How does a small helical protein grip a surface where exposed oily side chains lie among charged ones, on loops, strands and a short helix? It has to cover the oily groups without cutting polar ones off from water or a partner. The target here is a DUF4178 domain-containing protein from an Acidobacteriota bacterium, and the binder is an 83-residue minibinder.

Target sequence: MGMFDYLKCEYPLPDSTVQNETFQTKSLDKVLGDYTITADGRLILHAVSYESVPEEERPYYDKPEWKKPFGKICGSLTSSPTGDVEIAYHGDVRFYTSVGSLENNDYEWFEYQARFTDGKLQWVKRIEQK

Starting binder: MTFDELRAALLEALSSGTSPEFSDIVNEIYFAVSDELSDRQKILTMGASLVKLYENDPEFREMVDSDPDIQRAVDVLEDAVLQ

Co-folded model of the target and the binder:
């Protein structure tokens, strides 16, 4: 259990099976931000600001779920784009996802490593499980 | 309330018997949030991060649902977000 970020990859992956999936990564800021590796190999943060909705507009207002943990604010924080930020990242970004059913042990793990130099992607490869 | 005061209030809601994982997560978010944001935006960012974690991480959800001290801290967070 730990913090991570979400990542989408528009740059062609080696095994395009999961090209359109939303990955997770622990290589960046880990505050549940949204990142994209662009088709031309740039790392973009999709910056947002948050607002809460009025109490009466929240999903669980006047429902039993209101009294459960996070019931008052679950689904009640909206985000607004404040502009894409290009990250001059230097180093590796590891990102991963699984496809299939984890409960039935019927899944496949996908993990990739992307190397950046001064915000420019140098290569991306799949990390094989042994 | 300030973002610093929120962090202190969240940690104070936890007893000495509470597992450190929740406080570690709170601190990780606290130190990762940009200093350039207003206190209000920092508070909302912590709220959004913890809600997203609760919605998407079964271990975090179980930890929160099983520990009354963590639930008390979540109440503090909710009140701050709703200000």
């Amino acid at each position: 259990m730990g913090m991570f970020d979400y990542l989408k990859c528009e740059y062609p992956l080696p095994d395009s099976t999961v090209q359109n999936e939303t990955f997770q990564t622990k290589s960046l800021d880990k505050v549940l931000g949204d990142y994209t590796i662009t088709a031309d190999g740039r790392l973009i943060l999709h910056a947002v600001s948050y607002e809460s909705v009025p109490e009466e507009e929240r999903p669980y207002y006047d429902k039993p779920e209101w009294k459960k943990p996070f019931g008052k604010i679950c689904g009640s924080l909206t985000s607004s784009p404040t502009g894409d930020v290009e990250i001059a990242y230097h180093g590796d970004v590891r990102f991963y996802t699984s496809v299939g059913s984890l409960e039935n042990n019927d899944y496949e793990w996908f993990e990739y490593q992307a190397r950046f130099t001064d915000g420019k992607l140098q290569w991306v490869k799949r990390i094989e499980q042994k | 309330m300030t973002f610093d005061e929120l962090r202190a209030a969240l940690l104070e809601a936890l007893s000495s018997g509470t597992s450190p994982e929740f406080s570690d997560i709170v601190n990780e978010i606290y130190f990762a949030v940009s200093d350039e944001l207003s206190d209000r935006q920092k508070i909302l960012t912590m709220g959004a991060s913890l809600v997203k974690l609760y919605e998407n991480d079964p271990e975090f959800r179980e930890m929160v649902d099983s520990d009354p001290d963590i639930q008390r801290a979540v109440d503090v967070l909710e009140d701050a977000v709703l200000q």

None of these binders has been made or assayed, so every structure and binding effect is a prediction. Each mutant is compared with the parent sequence, meaning the best design so far. Substitutions always refer to the binder.

What do p.Leu53Arg and p.Asn56Arg do together in helix 3?

Prediction: The mutant is expected to be a weaker binder. Both positions previously only graze the target. Arg53 now hydrogen-bonds to the backbone of target Gly2, and Arg56 rests on target Tyr6. However, binder Lys52 loses its hydrogen bond to target Tyr50, so the long arginines may disturb their neighbours.

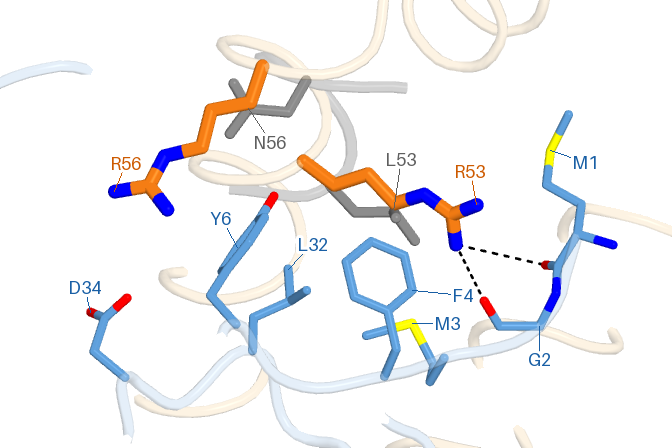
p.Leu53Arg and p.Asn56Arg near target Gly2 and Tyr6, with old side chains gray, new ones orange and target residues blue. Each close-up shows one of several predicted models, with close polar atoms joined by dashes; the discussion ignores those that don't recur across predictions.

What follows from p.Ser49Glu in helix 3 with p.Glu78Gln in helix 5?

Prediction: The modelled interaction gets weaker, and its geometry is uncertain. In the parent, binder Ser49 hydrogen-bonds to the backbone of target Val31, and binder Glu78 to that of target Phe70, Gly71 and Lys72. Either substitution could be responsible.

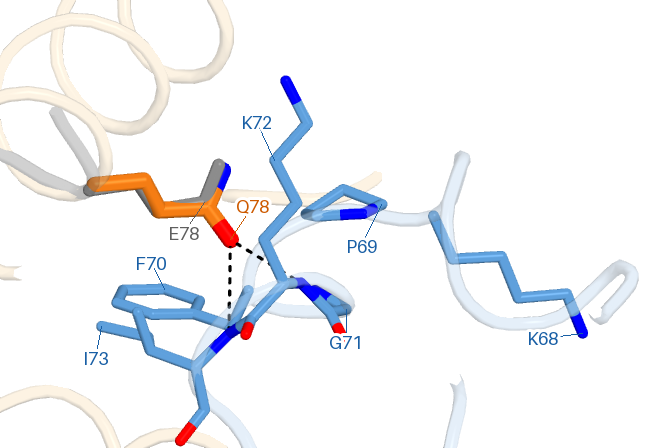
p.Glu78Gln beside target Phe70, Gly71 and Lys72.

How does p.Leu82Phe, in helix 5, fare?

Prediction: A stronger binder is expected, and it becomes the parent sequence. Phenylalanine keeps leucine's contacts with target Arg58, Lys72 and Ile73 and also reaches target Ser52 and Ser76. The broad ring probably fills this patch more completely.

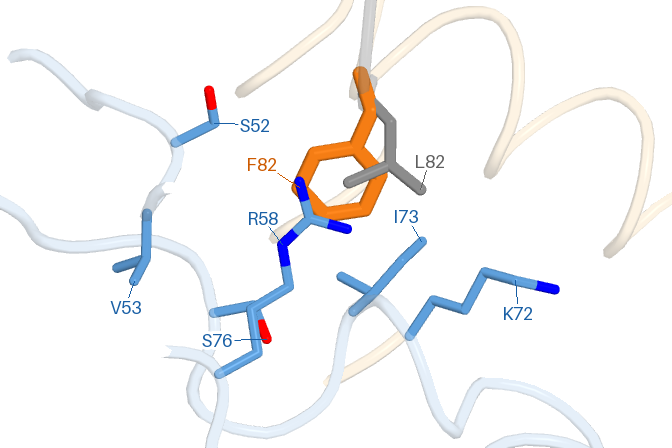
p.Leu82Phe among target Ser52, Arg58, Lys72, Ile73 and Ser76.

What happens with p.Val51Lys and p.Leu53Phe, both in helix 3?

Prediction: The modelled interaction gets much weaker. Lys51 lies where valine did, against target Phe70, Ile73 and Cys74, while Phe53 extends from target Met3 to Met1 and Phe4. Placing a charge among nonpolar groups may be costly, although the added ring could also contribute.

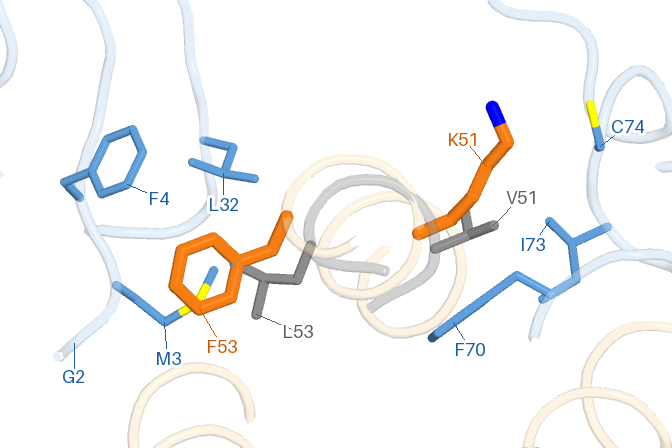
p.Val51Lys and p.Leu53Phe with target Met3, Phe4, Phe70, Ile73 and Cys74.

What is the effect of p.Gln41Ser in helix 3?

Prediction: This mutant is expected to be a much weaker binder, with no reliable placement on the target. Glutamine lies against target Ser49 and hydrogen-bonds to the backbone of target Tyr50. Serine is also polar but probably too short to reach.

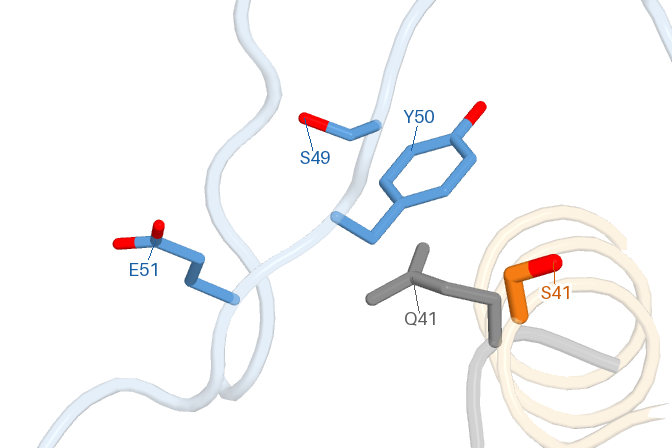
p.Gln41Ser beside target Ser49 and Tyr50.

How about p.Leu44Val in helix 3 with p.Val64Phe in helix 4?

Prediction: The modelled interaction weakens greatly. Position 44 still touches target Tyr50, but position 64 keeps only Phe70 of the target's Pro69–Phe70 pair. Binder Gln41 also loses its backbone hydrogen bond, suggesting that the altered side-chain sizes shift the fit.

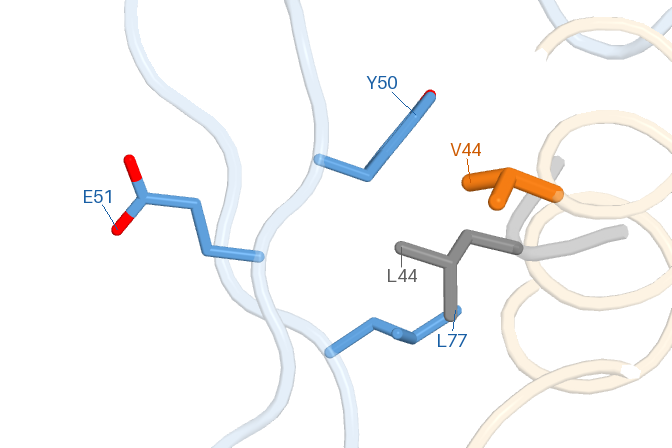
p.Leu44Val near target Tyr50 and Leu77.

What comes of p.Ser49Ala and p.Tyr54Arg in helix 3?

Prediction: A much weaker binder is expected, and its position cannot be modelled with confidence. Binder Ser49 only brushes the target in this parent, whereas Tyr54 lies against target Pro69 and Phe70. Trading that ring for a charge is a plausible cause, though it is not isolated.

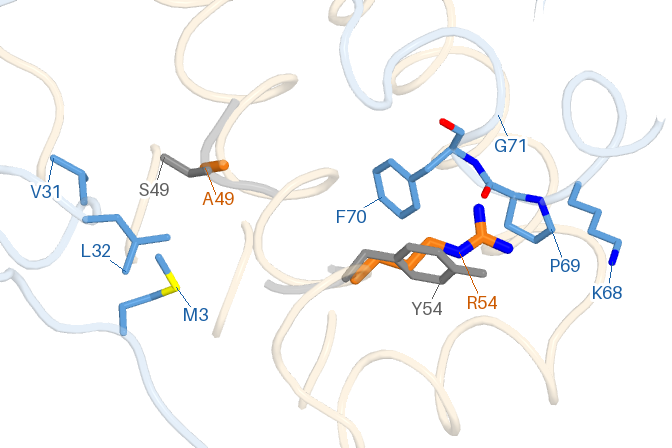
p.Ser49Ala and p.Tyr54Arg overlaid on the parent's pose, near target Val31, Leu32, Pro69 and Phe70.

What results from p.Val51Asn in helix 3 with p.Asp57Gln in the following loop?

Prediction: The modelled interaction gets stronger, and both substitutions carry forward. Asn51 keeps valine's contacts with target Phe70 and Ile73 but lets go of Cys74. Where aspartate hardly reaches target Met1, Gln57 lies against it and Phe4. A longer, neutral side chain may suit those oily residues, but the credit cannot be divided.

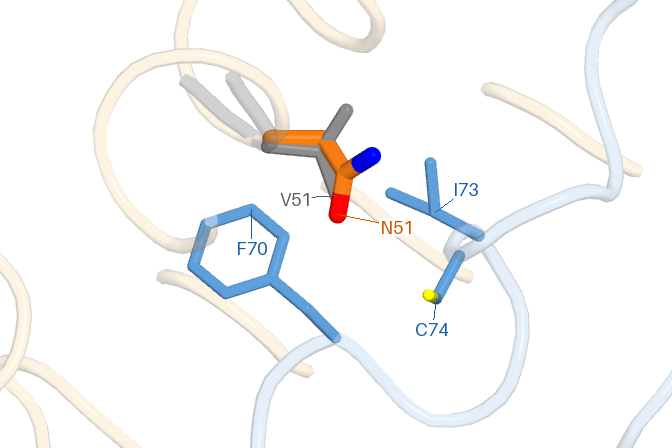
p.Val51Asn beside target Phe70, Ile73 and Cys74.

What do p.Glu21Ala in helix 2 and p.Gln71Glu in helix 5 bring?

Prediction: The mutant is expected to be a weaker binder. Ala21 gives up glutamate's packing and backbone hydrogen bond with target Met1. Glu71 leaves target Pro69 and only skims target Lys67, so its new charge apparently earns little.

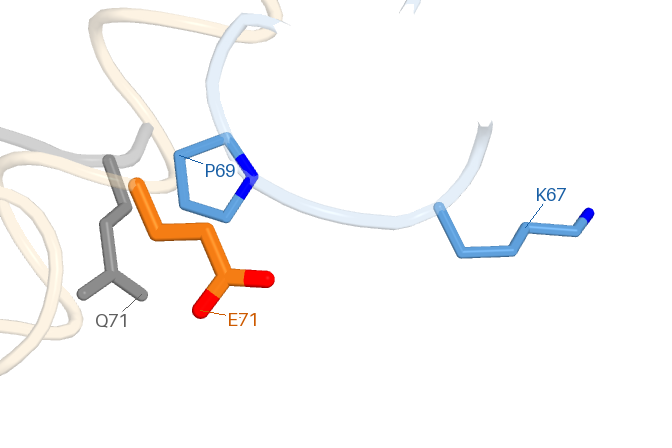
p.Gln71Glu near target Lys67 and Pro69.

What does p.Glu59Pro do in helix 4?

Prediction: The modelled interaction is essentially unchanged, and the parent stays. Glutamate scarcely meets target Met1, and proline makes no lasting contact. Proline often disrupts helices but is probably tolerated this near the start of one.

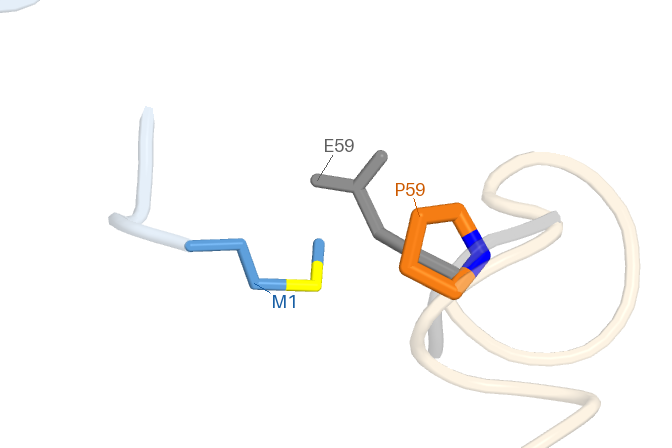
p.Glu59Pro near target Met1.

How does p.Asn51Lys in helix 3 fare with p.Phe82Glu in helix 5?

Prediction: The mutant is expected to be a far weaker binder. Lys51 exchanges target Phe70 for Cys74. Glu82 forms a salt bridge with target Arg58, but sits near the like charge of target Glu55 and loses most of the ring's packing. Both substitutions may misplace a charge.

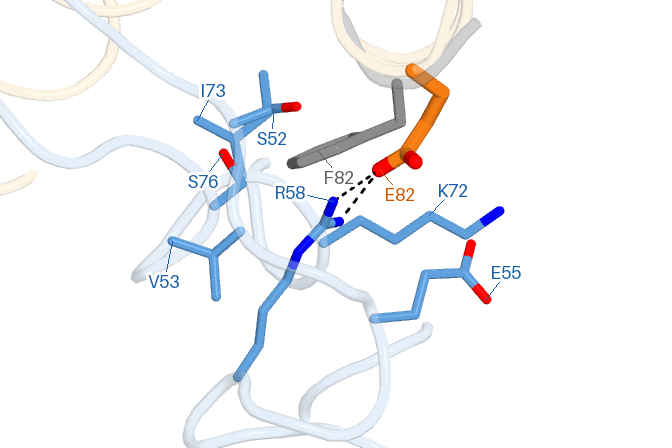
p.Phe82Glu near target Glu55, Arg58 and Ile73.

What happens when helix 2 takes p.Ile29Gln and p.Ala32Ser?

Prediction: The modelled interaction gets weaker. Gln29 stays on target Met3, picks up target Val31 and hydrogen-bonds to the backbone of target Lys30. Ser32 swaps packing on target Val31 for a backbone hydrogen bond to target Asp29. These bonds may not repay the cost of shedding water.

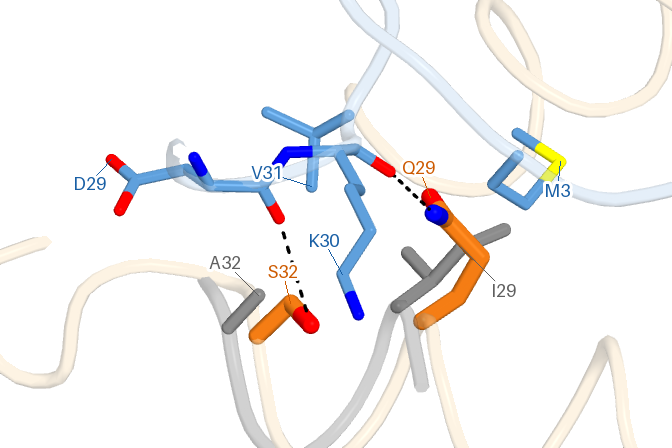
p.Ile29Gln and p.Ala32Ser beside target Met3, Asp29, Lys30 and Val31.

What about p.Tyr54Met in helix 3 with p.Glu78Tyr in helix 5?

Prediction: A much weaker binder is expected. Met54 keeps target Phe70 but trades Pro69 for Ile73. Tyr78 hydrogen-bonds to target Arg58, giving up glutamate's backbone hydrogen bonds and its salt bridge with target Lys72. Losing either the ring at 54 or the acid at 78 could matter.

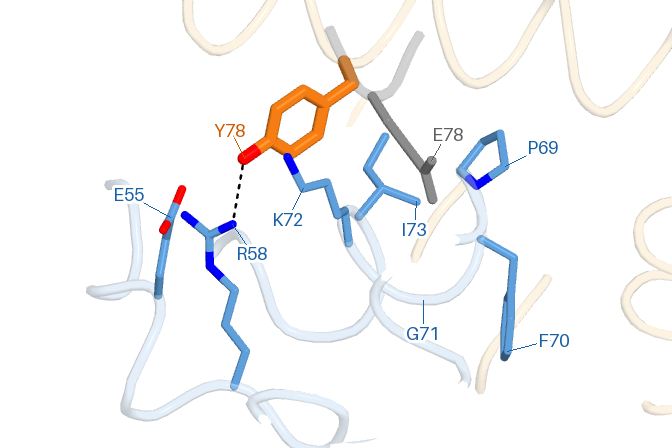
p.Glu78Tyr near target Arg58, Lys72 and Ile73.

What follows from p.Ser49Gln in helix 3 and p.Gln57Glu in the loop?

Prediction: The modelled interaction gets far weaker. Gln49 turns serine's slight contact into packing on target Leu32 and a backbone hydrogen bond to target Val31. Glu57 adds hydrogen bonds to target Tyr6 and Gln24. These gains do not explain the result, though the charge beside target Met1 and Phe4 may be unfavorable.

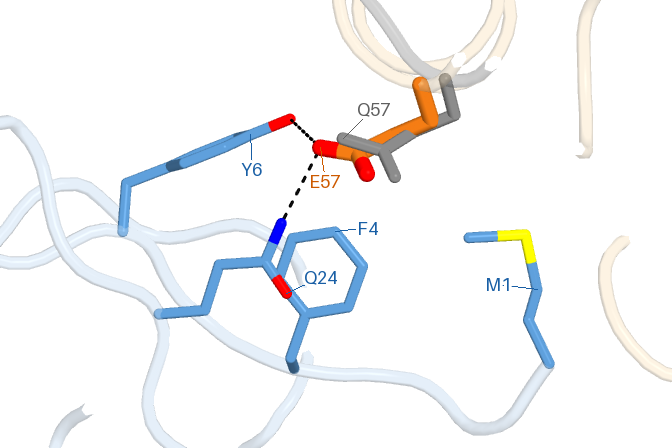
p.Gln57Glu among target Met1, Phe4, Tyr6 and Gln24.

What is the effect of p.Lys52Glu in helix 3 with p.Glu78Asp in helix 5?

Prediction: This mutant is expected to be a stronger binder and becomes the parent sequence. Position 52 stays on target Leu32 but moves its hydrogen bond from target Tyr50 to Tyr6. The shorter Asp78 still touches target Lys72 but loses the salt bridge and backbone hydrogen bonds, so those appear dispensable here. Glu52 may drive the gain, but it is never tried alone.

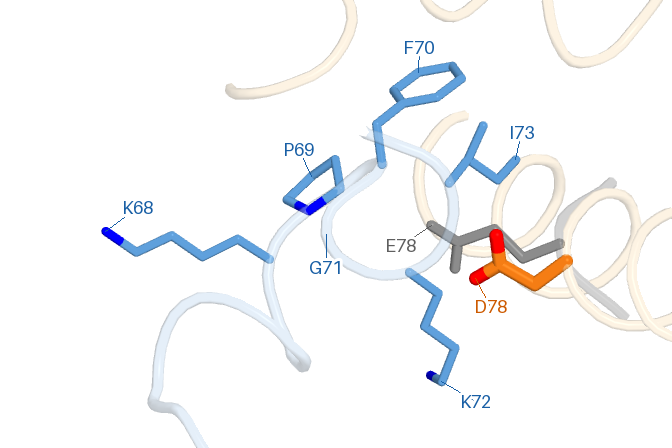
p.Glu78Asp near target Phe70, Gly71 and Lys72.

What do p.Glu21Phe in helix 2 and p.Tyr54Asp in helix 3 do?

Prediction: The modelled interaction gets much weaker, leaving no dependable pose. Binder Glu21 is now only marginally in touch with target Met1, while Tyr54 covers target Pro69 and Phe70. A short acid probably replaces that ring poorly, though Phe21 may share responsibility.

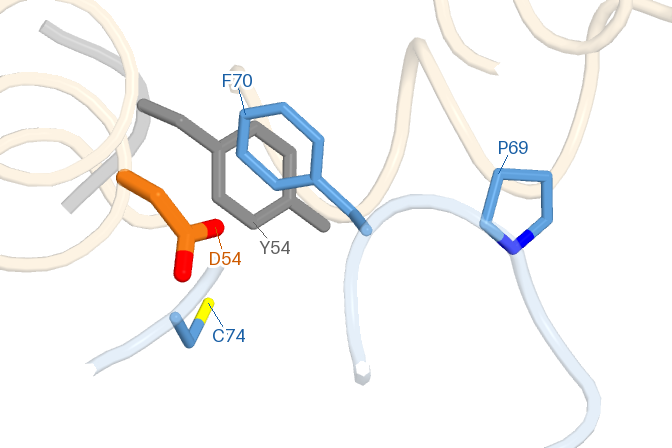
p.Tyr54Asp near target Pro69 and Phe70.

How does p.Asn56His, in helix 3, fare?

Prediction: The mutant is expected to be a much weaker binder. Neither side chain touches the target consistently, and contacts are even gained elsewhere, so the contacts leave this result unexplained.

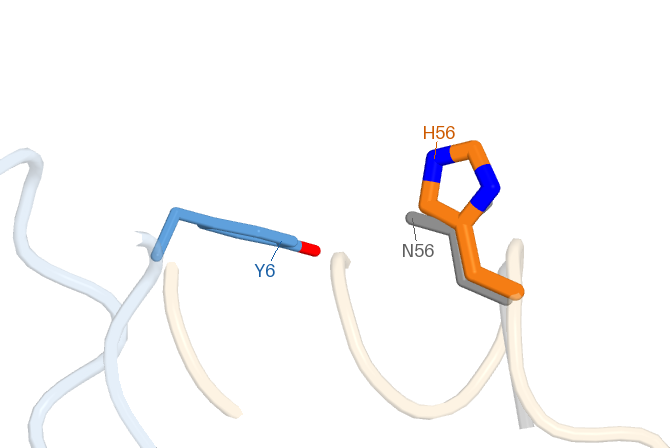
p.Asn56His near target Tyr6.

The best design overall carries p.Val51Asn, p.Lys52Glu, p.Asp57Gln, p.Glu78Asp and p.Leu82Phe. It is expected to be a far stronger binder than the starting design, and its interface is modelled with confidence.

Final binder: MTFDELRAALLEALSSGTSPEFSDIVNEIYFAVSDELSDRQKILTMGASLNELYENQPEFREMVDSDPDIQRAVDVLDDAVFQ

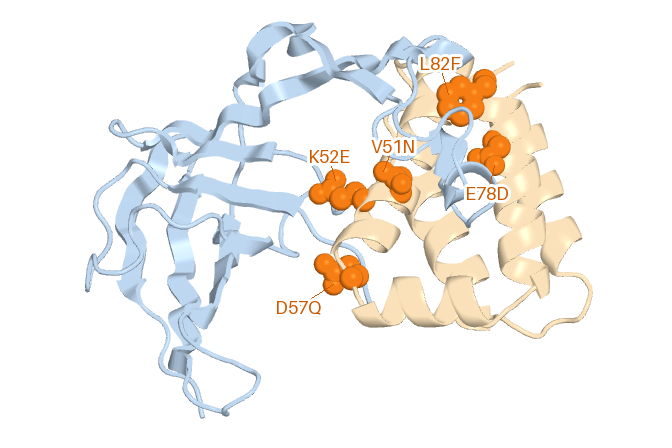
The final complex, with the target pale blue, the binder pale orange and the side chains that differ from the start as orange spheres.

The predictions favor a binder that covers target Pro69, Phe70 and Ile73 with mostly nonpolar side chains, here Leu50, Tyr54, Val64, Val74 and Leu77. Binder Leu44 and Ala48 cover target Tyr50, while binder Ile29 and Ala32 meet target Met3 and Val31. Single substitutions give the clearest guidance: an aromatic ring at binder position 82, glutamine's reach at 41, and asparagine over histidine at 56.

Paired substitutions more tentatively favor a small neutral residue at binder position 51, a neutral amide at 57, and acids at 52 and 78, while keeping serine at 49 and tyrosine at 54. They argue against lysine at 51, an acid at 82, and trading nonpolar packing for extra hydrogen bonds.